# Mutating an antibody Fv against a bacterial PC4 domain protein

The target was a bacterial transcriptional coactivator p15 (PC4) C-terminal domain-containing protein, possibly represented here by a single domain.

Target sequence: MFENIDDITVDYEEDGRQLVQEMDKVVLSKGQWTTILFRYRQYDPKLDDFGPDRYSIRRYRKMSGSFKPQSKFTISSAKQAKMIVETLNRWVEESGAE

Starting antibody Fv: VH: QVQLQESGPGLVKPSETLSLTCTVSGFSISDYDLHWVRQAPGKGLEWLGVILSDGKTYYNTPFTSRLTISVDTSKNQFSLKLSSVTAADTAVYYCARGHGRNSLHWGQGTLVTVSS VL: EIVLTQSPDFQSVTPKEKVTITCRASQSVKYSLHWYQQKPDQSPKLLIKHVNMSVSGIPSRFSGSGSGTDFTLTINSLEAEDAATYYCQQTFGFPLTFGQGTKLEIK

The two are predicted to dock like this:
């Protein structure tokens, strides 16, 4: 459980072995509901090393002085990430052109 | 199984272009990031630059005007060109394979001497 | 640019001793810090990847530790064959950078 947003991480290890490495995070919104975009990597046993960057959007609710995980969405590939970015940018621009 | 081998002239005259080729086996260069690193005699390791699998290049700041890294996927080779060389460019040159933020797989290294 | 500073630059050591080499990064490199061994006329050889992860074929006397900006390579019982120059390297961001090297010699 995390009491501070700065301490929220997706880092994960088992028996001293790193399985998930957080590479970056961006806080998208703060408050009782906190949304964070993570960039991370996962250990791939076939490579005996880490795979490509992956991305997830995670939501946390502040309850009793700590941030508790509520939901996550995993962006499964760079292709999906690019499609999301391009589509959202277009939709936002369409609204602004109004 | 993964192997990288540098080749090219061991002697280059000042002001000319240093040109090296890295021939690889055990992997397809189109799937990886391809680096050049050098080491002057008795000195430390110096990263020169990379060409990523998508074709983007990043060069270390001192070399941005002189360095070109390119690929030939049909030959499973990539190359280094360093223009306007001086004696300060005398070094062992290594090619290396990278993948994201993972450590490098190194070639054998080749000494290039810049001398009249 | 992320500067990696190793300490010491040079150390003369006795076989069987425990040796530690430190690497300090000018900013966080997260887990993307690796250690190499280099003997004369050879390419660098990977010892430890991602701070503390073992590499196949490397003796268990080599271990890594640290986090963020402060990292340590440990040799837990020095062998004569371990006389070499050691480098830390970060792959967190471009340009990739190396520590200046630590030369170990046998007394």
């Amino acid at each position: 459980m995390f009491e501070n947003i700065d301490d929220i991480t997706v880092d994960y290890e088992e028996d001293g072995r790193q399985l998930v490495q957080e590479m970056d995070k961006v806080v998208l919104s703060k408050g009782q509901w906190t949304t964070i975009l993570f960039r991370y990597r996962q250990y791939d046993p076939k490579l005996d090393d880490f795979g490509p960057d992956r991305y997830s959007i995670r939501r946390y609710r502040k309850m009793s002085g700590s941030f508790k995980p509520q939901s996550k969405f995993t962006i499964s590939s760079a292709k999906q990430a690019k499609m999301i970015v391009e589509t959202l940018n277009r939709w936002v621009e369409e609204s602004g052109a109004e | 199984q993964v192997q990288l081998q540098e080749s090219g002239p061991g002697l280059v005259k000042p002001s000319e272009t240093l040109s090296l080729t890295c021939t690889v086996s055990g992997f397809s260069i189109s799937d990886y990031d391809l680096h050049w690193v050098r080491q002057a005699p008795g000195k430390g390791l110096e990263w020169l630059g990379v060409i990523l699998s998508d074709g983007k290049t990043y060069y270390n700041t001192p070399f941005t005007s002189r360095l070109t890294i390119s690929v030939d996927t049909s030959k499973n080779q990539f190359s280094l060109k360093l223009s306007s060389v001086t004696a300060a460019d005398t070094a062992v040159y290594y090619c290396a394979r990278g993948h994201g933020r993972n450590s490098l797989h190194w070639g054998q290294g080749t000494l290039v001497t810049v001398s009249s | 640019e992320i500067v990696l500073t190793q300490s010491p630059d040079f150390q003369s050591v006795t076989p069987k001793e425990k040796v530690t080499i430190t690497c300090r990064a000018s900013q966080s490199v997260k887990y993307s810090l690796h250690w190499y061994q280099q003997k004369p006329d050879q390419s660098p050889k990977l010892l430890i990847k991602h701070v503390n992860m073992s590499v196949s074929g490397i003796p268990s006397r080599f271990s890594g530790s640290g986090s963020g900006t402060d990292f340590t390579l440990t040799i837990n019982s020095l062998e004569a064959e371990d006389a070499a120059t050691y480098y830390c390297q970060q792959t967190f961001g471009f340009p990739l950078t190396f520590g200046q090297g630590t030369k170990l010699e046998i007394k």

Residues are numbered sequentially along each chain. All structures and changes in binding came from computation, and none was measured.

The site on the target was rich in acidic residues, including Asp11, Glu22, Asp48, Asp49 and Asp53. Among them lay basic Arg39 and Arg41, polar Gln18 and Gln21, and the more hydrophobic Met23, Tyr43, Leu47, Phe50 and Pro52.

The starting heavy chain met this surface through Arg101 and Asn102 in its third complementarity-determining loop, CDR-H3. The light chain used all three of its CDRs and framework residue Lys49. Each trial was made from, and compared with, the best design so far, called the baseline.

## Trial 1: heavy-chain Asn102 to His, light-chain Asn52 to Tyr

With histidine in place of heavy-chain Asn102 and tyrosine in place of light-chain Asn52, predicted affinity fell. Asn102 had hydrogen-bonded to the target's Arg41 and Phe50 backbone while resting against its Asp49. Asn52, in CDR-L2, had hydrogen-bonded to target Gln18.

Asparagine's compact amide can both donate and accept hydrogen bonds, and a larger ring may not reproduce that geometry. The variant could not be placed reliably on the target, however, so its contacts were unknown. Neither mutation was kept.

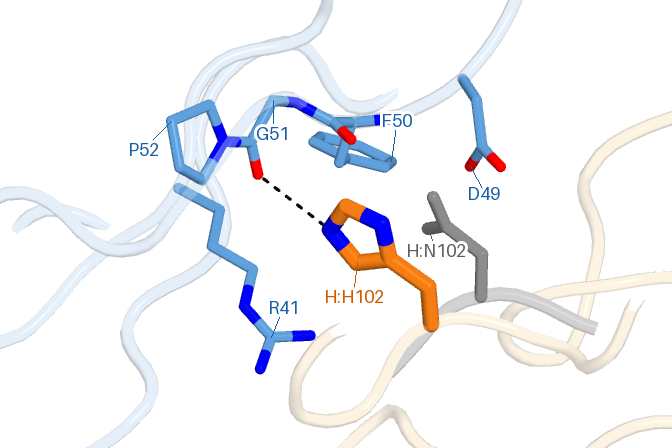
Histidine (orange) in place of heavy-chain Asn102 (gray), with target residues including Arg41, Asp49 and Phe50 in blue. These views use one predicted model apiece and draw its polar contacts as dashes; a bond that most other predictions lack is treated as absent in the text.

## Trial 2: heavy-chain Arg101 to Leu and Asn102 to Leu

Leucine in place of both heavy-chain Arg101 and Asn102 was computed to be strongly unfavorable. Arg101 had lain against target Met23 and Arg41 and formed a salt bridge with Asp53, though it also sat near the positive charge of target Arg39.

No dependable binding mode emerged. Leucine's side chain can form neither salt bridges nor hydrogen bonds, so lost polar contacts were a plausible cause. The starting design remained the baseline.

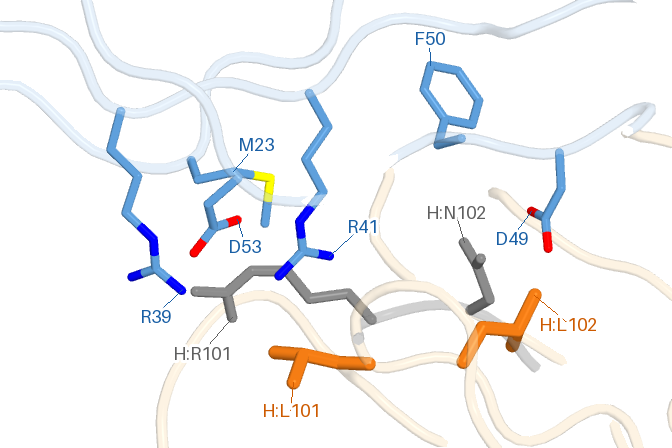
Leucines in place of heavy-chain Arg101 and Asn102, with target Met23, Arg39, Arg41, Asp49, Phe50 and Asp53.

## Trial 3: heavy-chain His99 to Tyr and Arg101 to Trp

With tyrosine in place of heavy-chain His99 and tryptophan in place of Arg101, predicted affinity rose. His99 had only grazed target Leu47 and Phe50, whereas tyrosine settled against Leu47 and Gly51. Tryptophan gave up the salt bridge to target Asp53 but covered Met23, Arg39 and Arg41. Elsewhere, light-chain Tyr31 lost contact with target Gln18.

A neutral indole ring can lie against arginine without charge repulsion, which may have suited this basic patch. The closer fit at position 99 could also have helped, and both CDR-H3 mutations entered the baseline.

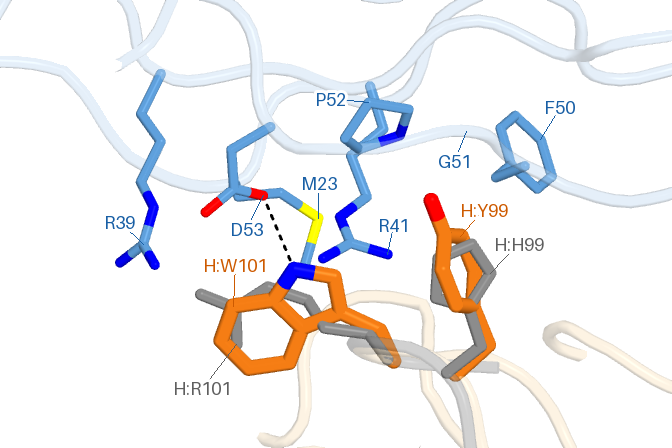
Tyrosine and tryptophan in place of heavy-chain His99 and Arg101, with target Met23, Arg39, Arg41, Gly51 and Asp53.

## Trial 4: light-chain Tyr31 to Asn and His50 to Phe

Asparagine went in place of light-chain Tyr31 and phenylalanine in place of His50, and predicted affinity fell sharply. Tyr31, in CDR-L1, had hydrogen-bonded to target Asp11 and leaned on Gln21. His50, in CDR-L2, had touched target Phe50 and hydrogen-bonded to Asp49 and, through its own backbone, to Gln18.

The new contacts were uncertain. Asparagine may have been too short to reach Asp11, and phenylalanine offered a ring with no donor for Asp49. The pair was discarded.

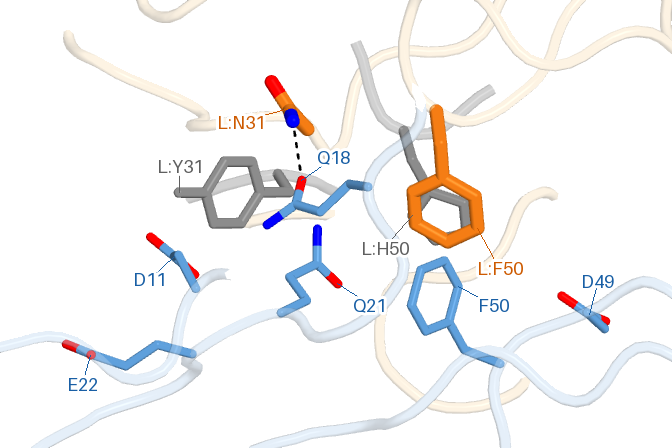
Asparagine and phenylalanine in place of light-chain Tyr31 and His50, with target Asp11, Gln18, Gln21, Asp49 and Phe50.

## Trial 5: heavy-chain Gly100 to Asp and Trp101 to Val

Aspartate in place of heavy-chain Gly100, together with valine in place of Trp101, was computed to be highly unfavorable. Gly100 had made no lasting contact, while Trp101 had spanned target Met23, Arg39 and Arg41.

The modelled complex was too uncertain to interpret. Valine would cover much less surface than tryptophan, and aspartate might have restricted the loop or been repelled by the acidic site. The baseline stood.

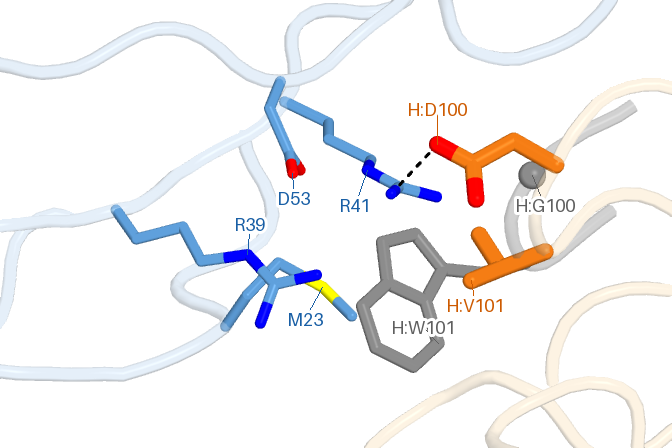
Aspartate and valine in place of heavy-chain Gly100 and Trp101, with target Met23, Arg39, Arg41 and Asp53.

## Trial 6: heavy-chain Tyr99 to Arg, light-chain Tyr31 to His

This trial put arginine in place of heavy-chain Tyr99 and histidine in place of light-chain Tyr31. Predicted affinity fell steeply. Tyr99 had rested on target Leu47 and Gly51, and Tyr31 had engaged target Asp11 and Gln21.

Charged arginine may have been a poor partner for leucine, and histidine may have lacked the reach of tyrosine's hydroxyl. There was no reliable structure to check either idea, and both tyrosines stayed.

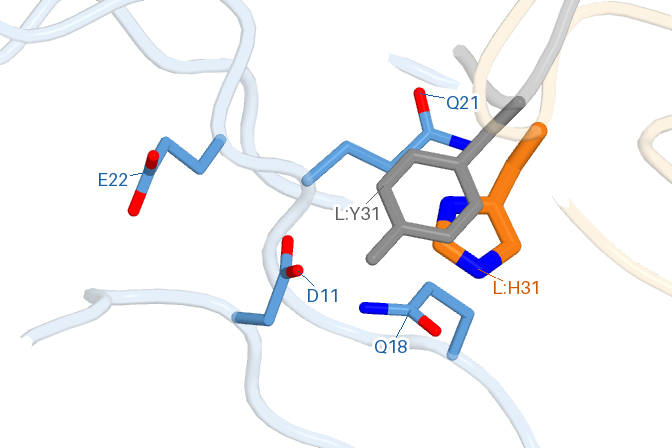
Histidine in place of light-chain Tyr31, with target Asp11, Gln18, Gln21 and Glu22.

## Trial 7: light-chain Phe92 to Val

Valine in place of light-chain Phe92 left predicted affinity essentially unchanged. The phenylalanine, in CDR-L3, had touched target Met23, while the smaller valine made no persistent contact.

Aromatic rings often pair well with methionine, but this pairing apparently contributed little: a contact seen in a model need not be an important one. The baseline retained Phe92.

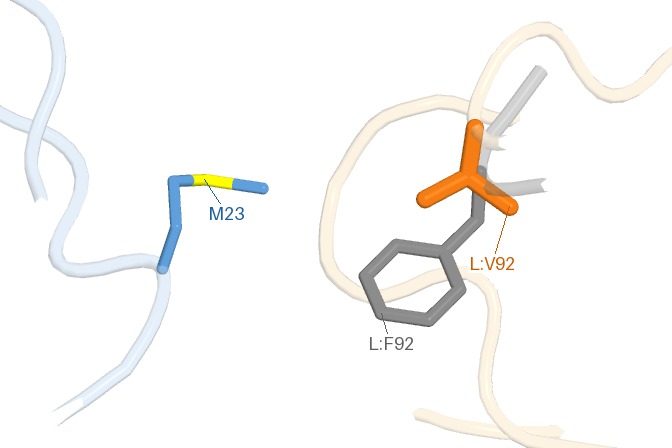
Valine in place of light-chain Phe92, with target Met23.

## Trial 8: heavy-chain Lys56 to Ser and Gly100 to Tyr

Serine in place of heavy-chain Lys56, combined with tyrosine in place of Gly100, was computed to be favorable. Position 56, in CDR-H2, had no stable target contact before or after. Tyr100 lay against target Pro52, where glycine had offered no side chain.

Other contacts shifted. Light-chain Tyr31 regained target Gln18, while light-chain His50 lost its backbone hydrogen bond to that residue. Heavy-chain Tyr99 and Trp101 lost touch with target Gly51 and Met23, respectively.

Aromatic rings stack well on proline, making Tyr100 a plausible contributor, although its effect was not separated from that of Ser56. Both were carried forward.

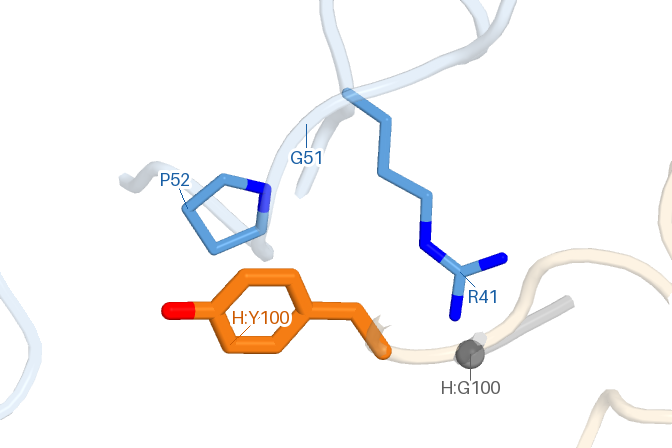
Tyrosine in place of heavy-chain Gly100, with target Arg41, Gly51 and Pro52.

## Trial 9: light-chain Tyr31 to Phe and His50 to Ala

With phenylalanine in place of light-chain Tyr31 and alanine in place of His50, predicted affinity fell far below the baseline. Tyr31 had hydrogen-bonded to target Asp11 and nestled against Gln18 and Gln21. His50 had hydrogen-bonded to target Asp49 beside Phe50.

The variant's position on the target was unresolved. Phenylalanine kept the ring but lacked the hydroxyl, and alanine lacked both ring and donor. As in trial 4, the result suggested that at least one of the aspartates needed its partner. Neither mutation was adopted.

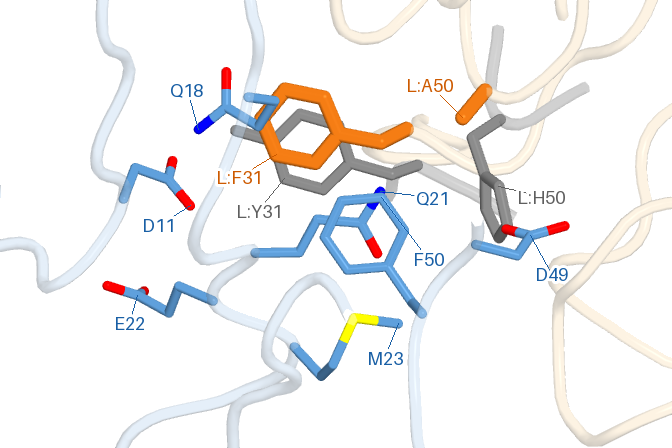
Phenylalanine and alanine in place of light-chain Tyr31 and His50, with target Asp11, Gln18, Gln21, Asp49 and Phe50.

## Trial 10: heavy-chain Trp101 to Gln, light-chain His50 to Lys

Glutamine in place of heavy-chain Trp101 and lysine in place of light-chain His50 were together computed to be very unfavorable. In this baseline, Trp101 had rested on target Arg41, and His50 had engaged target Asp49 and Phe50.

Lysine might seem a natural partner for aspartate, but both mutations exchanged flat rings for flexible chains, possibly costing close packing. No trustworthy arrangement was predicted, and the pair was dropped.

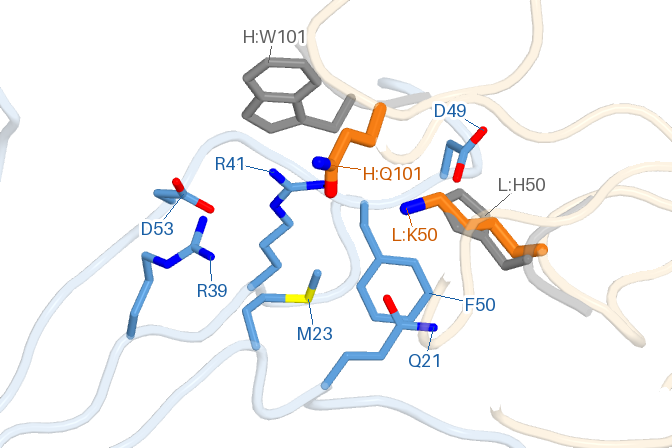
Glutamine in place of heavy-chain Trp101 and lysine in place of light-chain His50, with target Arg39, Arg41, Asp49 and Phe50.

## Trial 11: heavy-chain Tyr99 to Phe and Asn102 to Arg

When phenylalanine stood in place of heavy-chain Tyr99 and arginine in place of Asn102, predicted affinity fell greatly. Tyr99 had contacted target Leu47, while Asn102 had sat against target Asp49 and hydrogen-bonded to the Phe50 backbone.

Phenylalanine could in principle preserve contact with leucine, whereas arginine may have been too long for asparagine's niche. With paired mutations and no credible model of the complex, the cause stayed open. The baseline was unchanged.

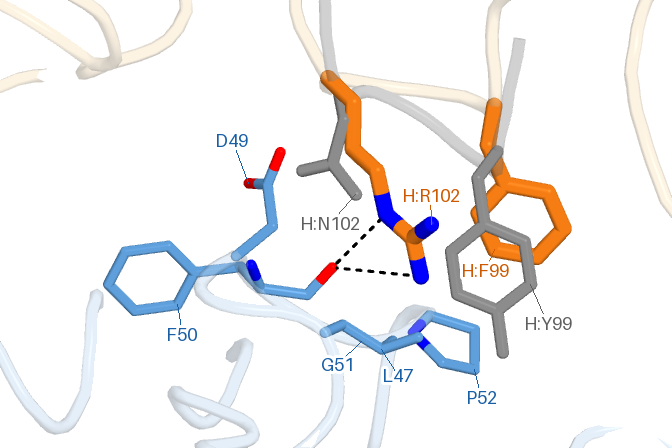
Phenylalanine and arginine in place of heavy-chain Tyr99 and Asn102, with target Leu47, Asp49 and Phe50.

## Trial 12: heavy-chain Trp101 to Asn and Asn102 to Lys

Asparagine in place of heavy-chain Trp101, with lysine in place of Asn102, was computed to be strongly unfavorable. The mutations removed the ring lying on target Arg41 and the amide bonded to the backbone of target Phe50.

What replaced those contacts could not be established. Adding positive charge near target Asp49 again brought no net gain, perhaps because shape mattered more here. Both mutations were set aside.

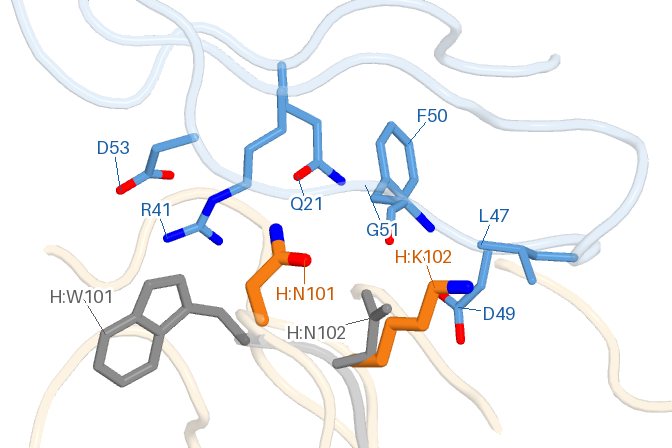
Asparagine and lysine in place of heavy-chain Trp101 and Asn102, overlaid on the baseline's pose, with target Arg41, Asp49 and Phe50.

## Trial 13: heavy-chain Tyr100 to Gly and Trp101 to Arg

Glycine in place of heavy-chain Tyr100 and arginine in place of Trp101 restored the starting residues there, and predicted affinity fell. Position 100 lost its contact with target Pro52. Arg101 touched target Met23 and Arg41 and recovered the Asp53 salt bridge, but its charge sat close to both Arg39 and Arg41.

Heavy-chain Tyr99 now reached target Pro52. Hydrogen bonds returned between heavy-chain Asn102 and target Arg41, and between the light-chain His50 backbone and target Gln18, while light-chain Ser32 lost its bond to Arg41. The recovered polar contacts seemingly did not offset the missing rings and added repulsion. Tyr100 and Trp101 were retained.

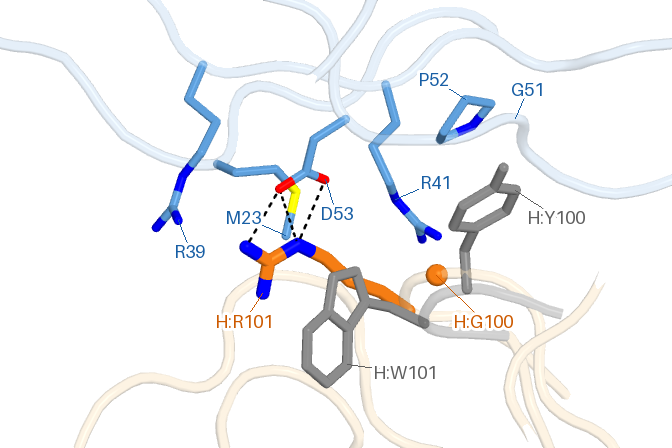
Glycine and arginine in place of heavy-chain Tyr100 and Trp101, with target Met23, Arg39, Arg41, Pro52 and Asp53.

## Trial 14: heavy-chain Gly98 to Ser

With serine in place of heavy-chain Gly98, predicted affinity rose. Neither residue consistently touched the target, so the contacts did not explain the gain.

Serine allows fewer backbone conformations than glycine and might have steadied CDR-H3, but that remained conjecture. Ser98 joined the baseline.

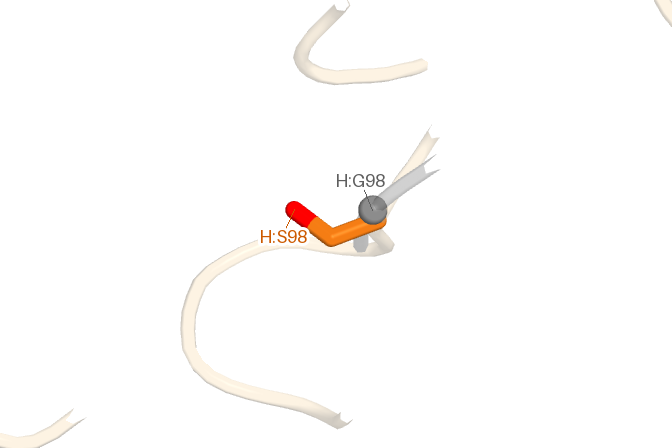
Serine in place of heavy-chain Gly98, with no target residue near enough to be drawn.

## Trial 15: heavy-chain Asn102 to Leu

Leucine in place of heavy-chain Asn102 was computed to be highly unfavorable. Asparagine had fitted against target Asp49 and hydrogen-bonded to the Phe50 backbone, whereas leucine only brushed those residues and Arg41.

Leucine is close to asparagine in shape but is nonpolar and somewhat bulkier, so this single mutation pointed to a need for the compact amide. Its loss may also have contributed in trials 1, 2, 11 and 12. Asn102 stayed.

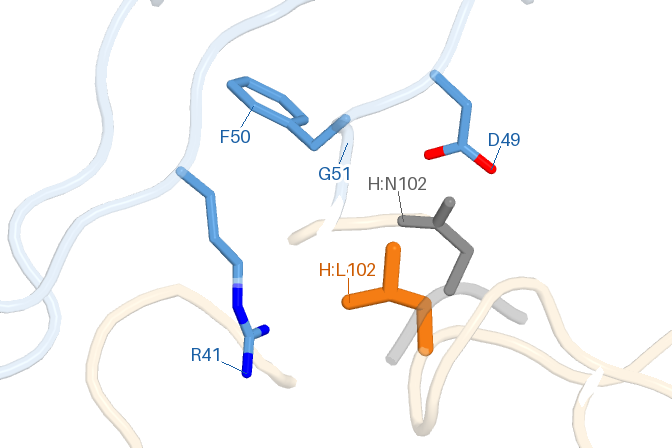
Leucine in place of heavy-chain Asn102, with target Arg41, Asp49, Phe50 and Gly51.

## The final design

The best design came from trial 14. Its heavy chain carried serine in place of Lys56 and Gly98, tyrosine in place of His99 and Gly100, and tryptophan in place of Arg101. Its light chain was unchanged. Predicted affinity rose far above that of the start, and the interface was modelled with moderate confidence.

Final sequence: VH: QVQLQESGPGLVKPSETLSLTCTVSGFSISDYDLHWVRQAPGKGLEWLGVILSDGSTYYNTPFTSRLTISVDTSKNQFSLKLSSVTAADTAVYYCARSYYWNSLHWGQGTLVTVSS VL: EIVLTQSPDFQSVTPKEKVTITCRASQSVKYSLHWYQQKPDQSPKLLIKHVNMSVSGIPSRFSGSGSGTDFTLTINSLEAEDAATYYCQQTFGFPLTFGQGTKLEIK

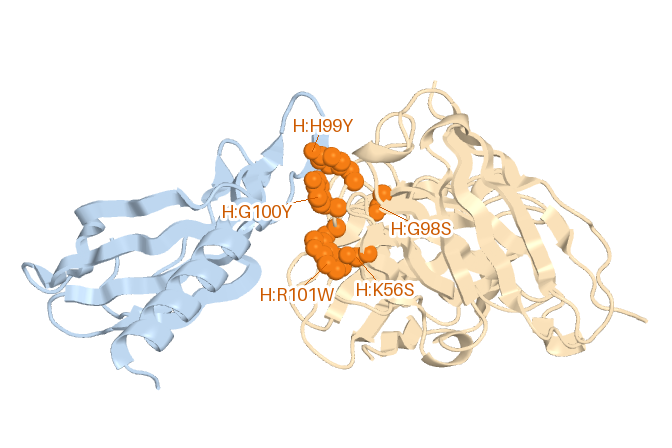
The final complex, with the target in pale blue, the antibody in pale orange and the side chains that differ from the start as orange spheres.

## What this target wants from a binder

The predictions favored an aromatic stretch in CDR-H3, with heavy-chain Tyr99 on target Leu47, Tyr100 on target Pro52 and Trp101 on target Arg41. These arrived in paired mutations, so their individual contributions were unknown. Single mutations supported serine over glycine at heavy-chain position 98 and a small amide at 102, where asparagine hydrogen-bonded to the target's Phe50 backbone.

On the light chain, the predictions favored keeping rings able to hydrogen-bond: Tyr31 facing target Asp11 and His50 facing target Asp49, though neither was mutated alone. Light-chain Ser32, Lys49 and Met53 also contacted the target but went untested, while Phe92 tolerated valine.

The predictions argued against leucine at heavy-chain 102 and, less directly, against larger or basic residues there and smaller side chains at 101. Although the site was acidic, every variant that introduced lysine or arginine lost predicted affinity, always alongside another mutation. The favored design combined broad aromatic contact with well-placed hydrogen bonds.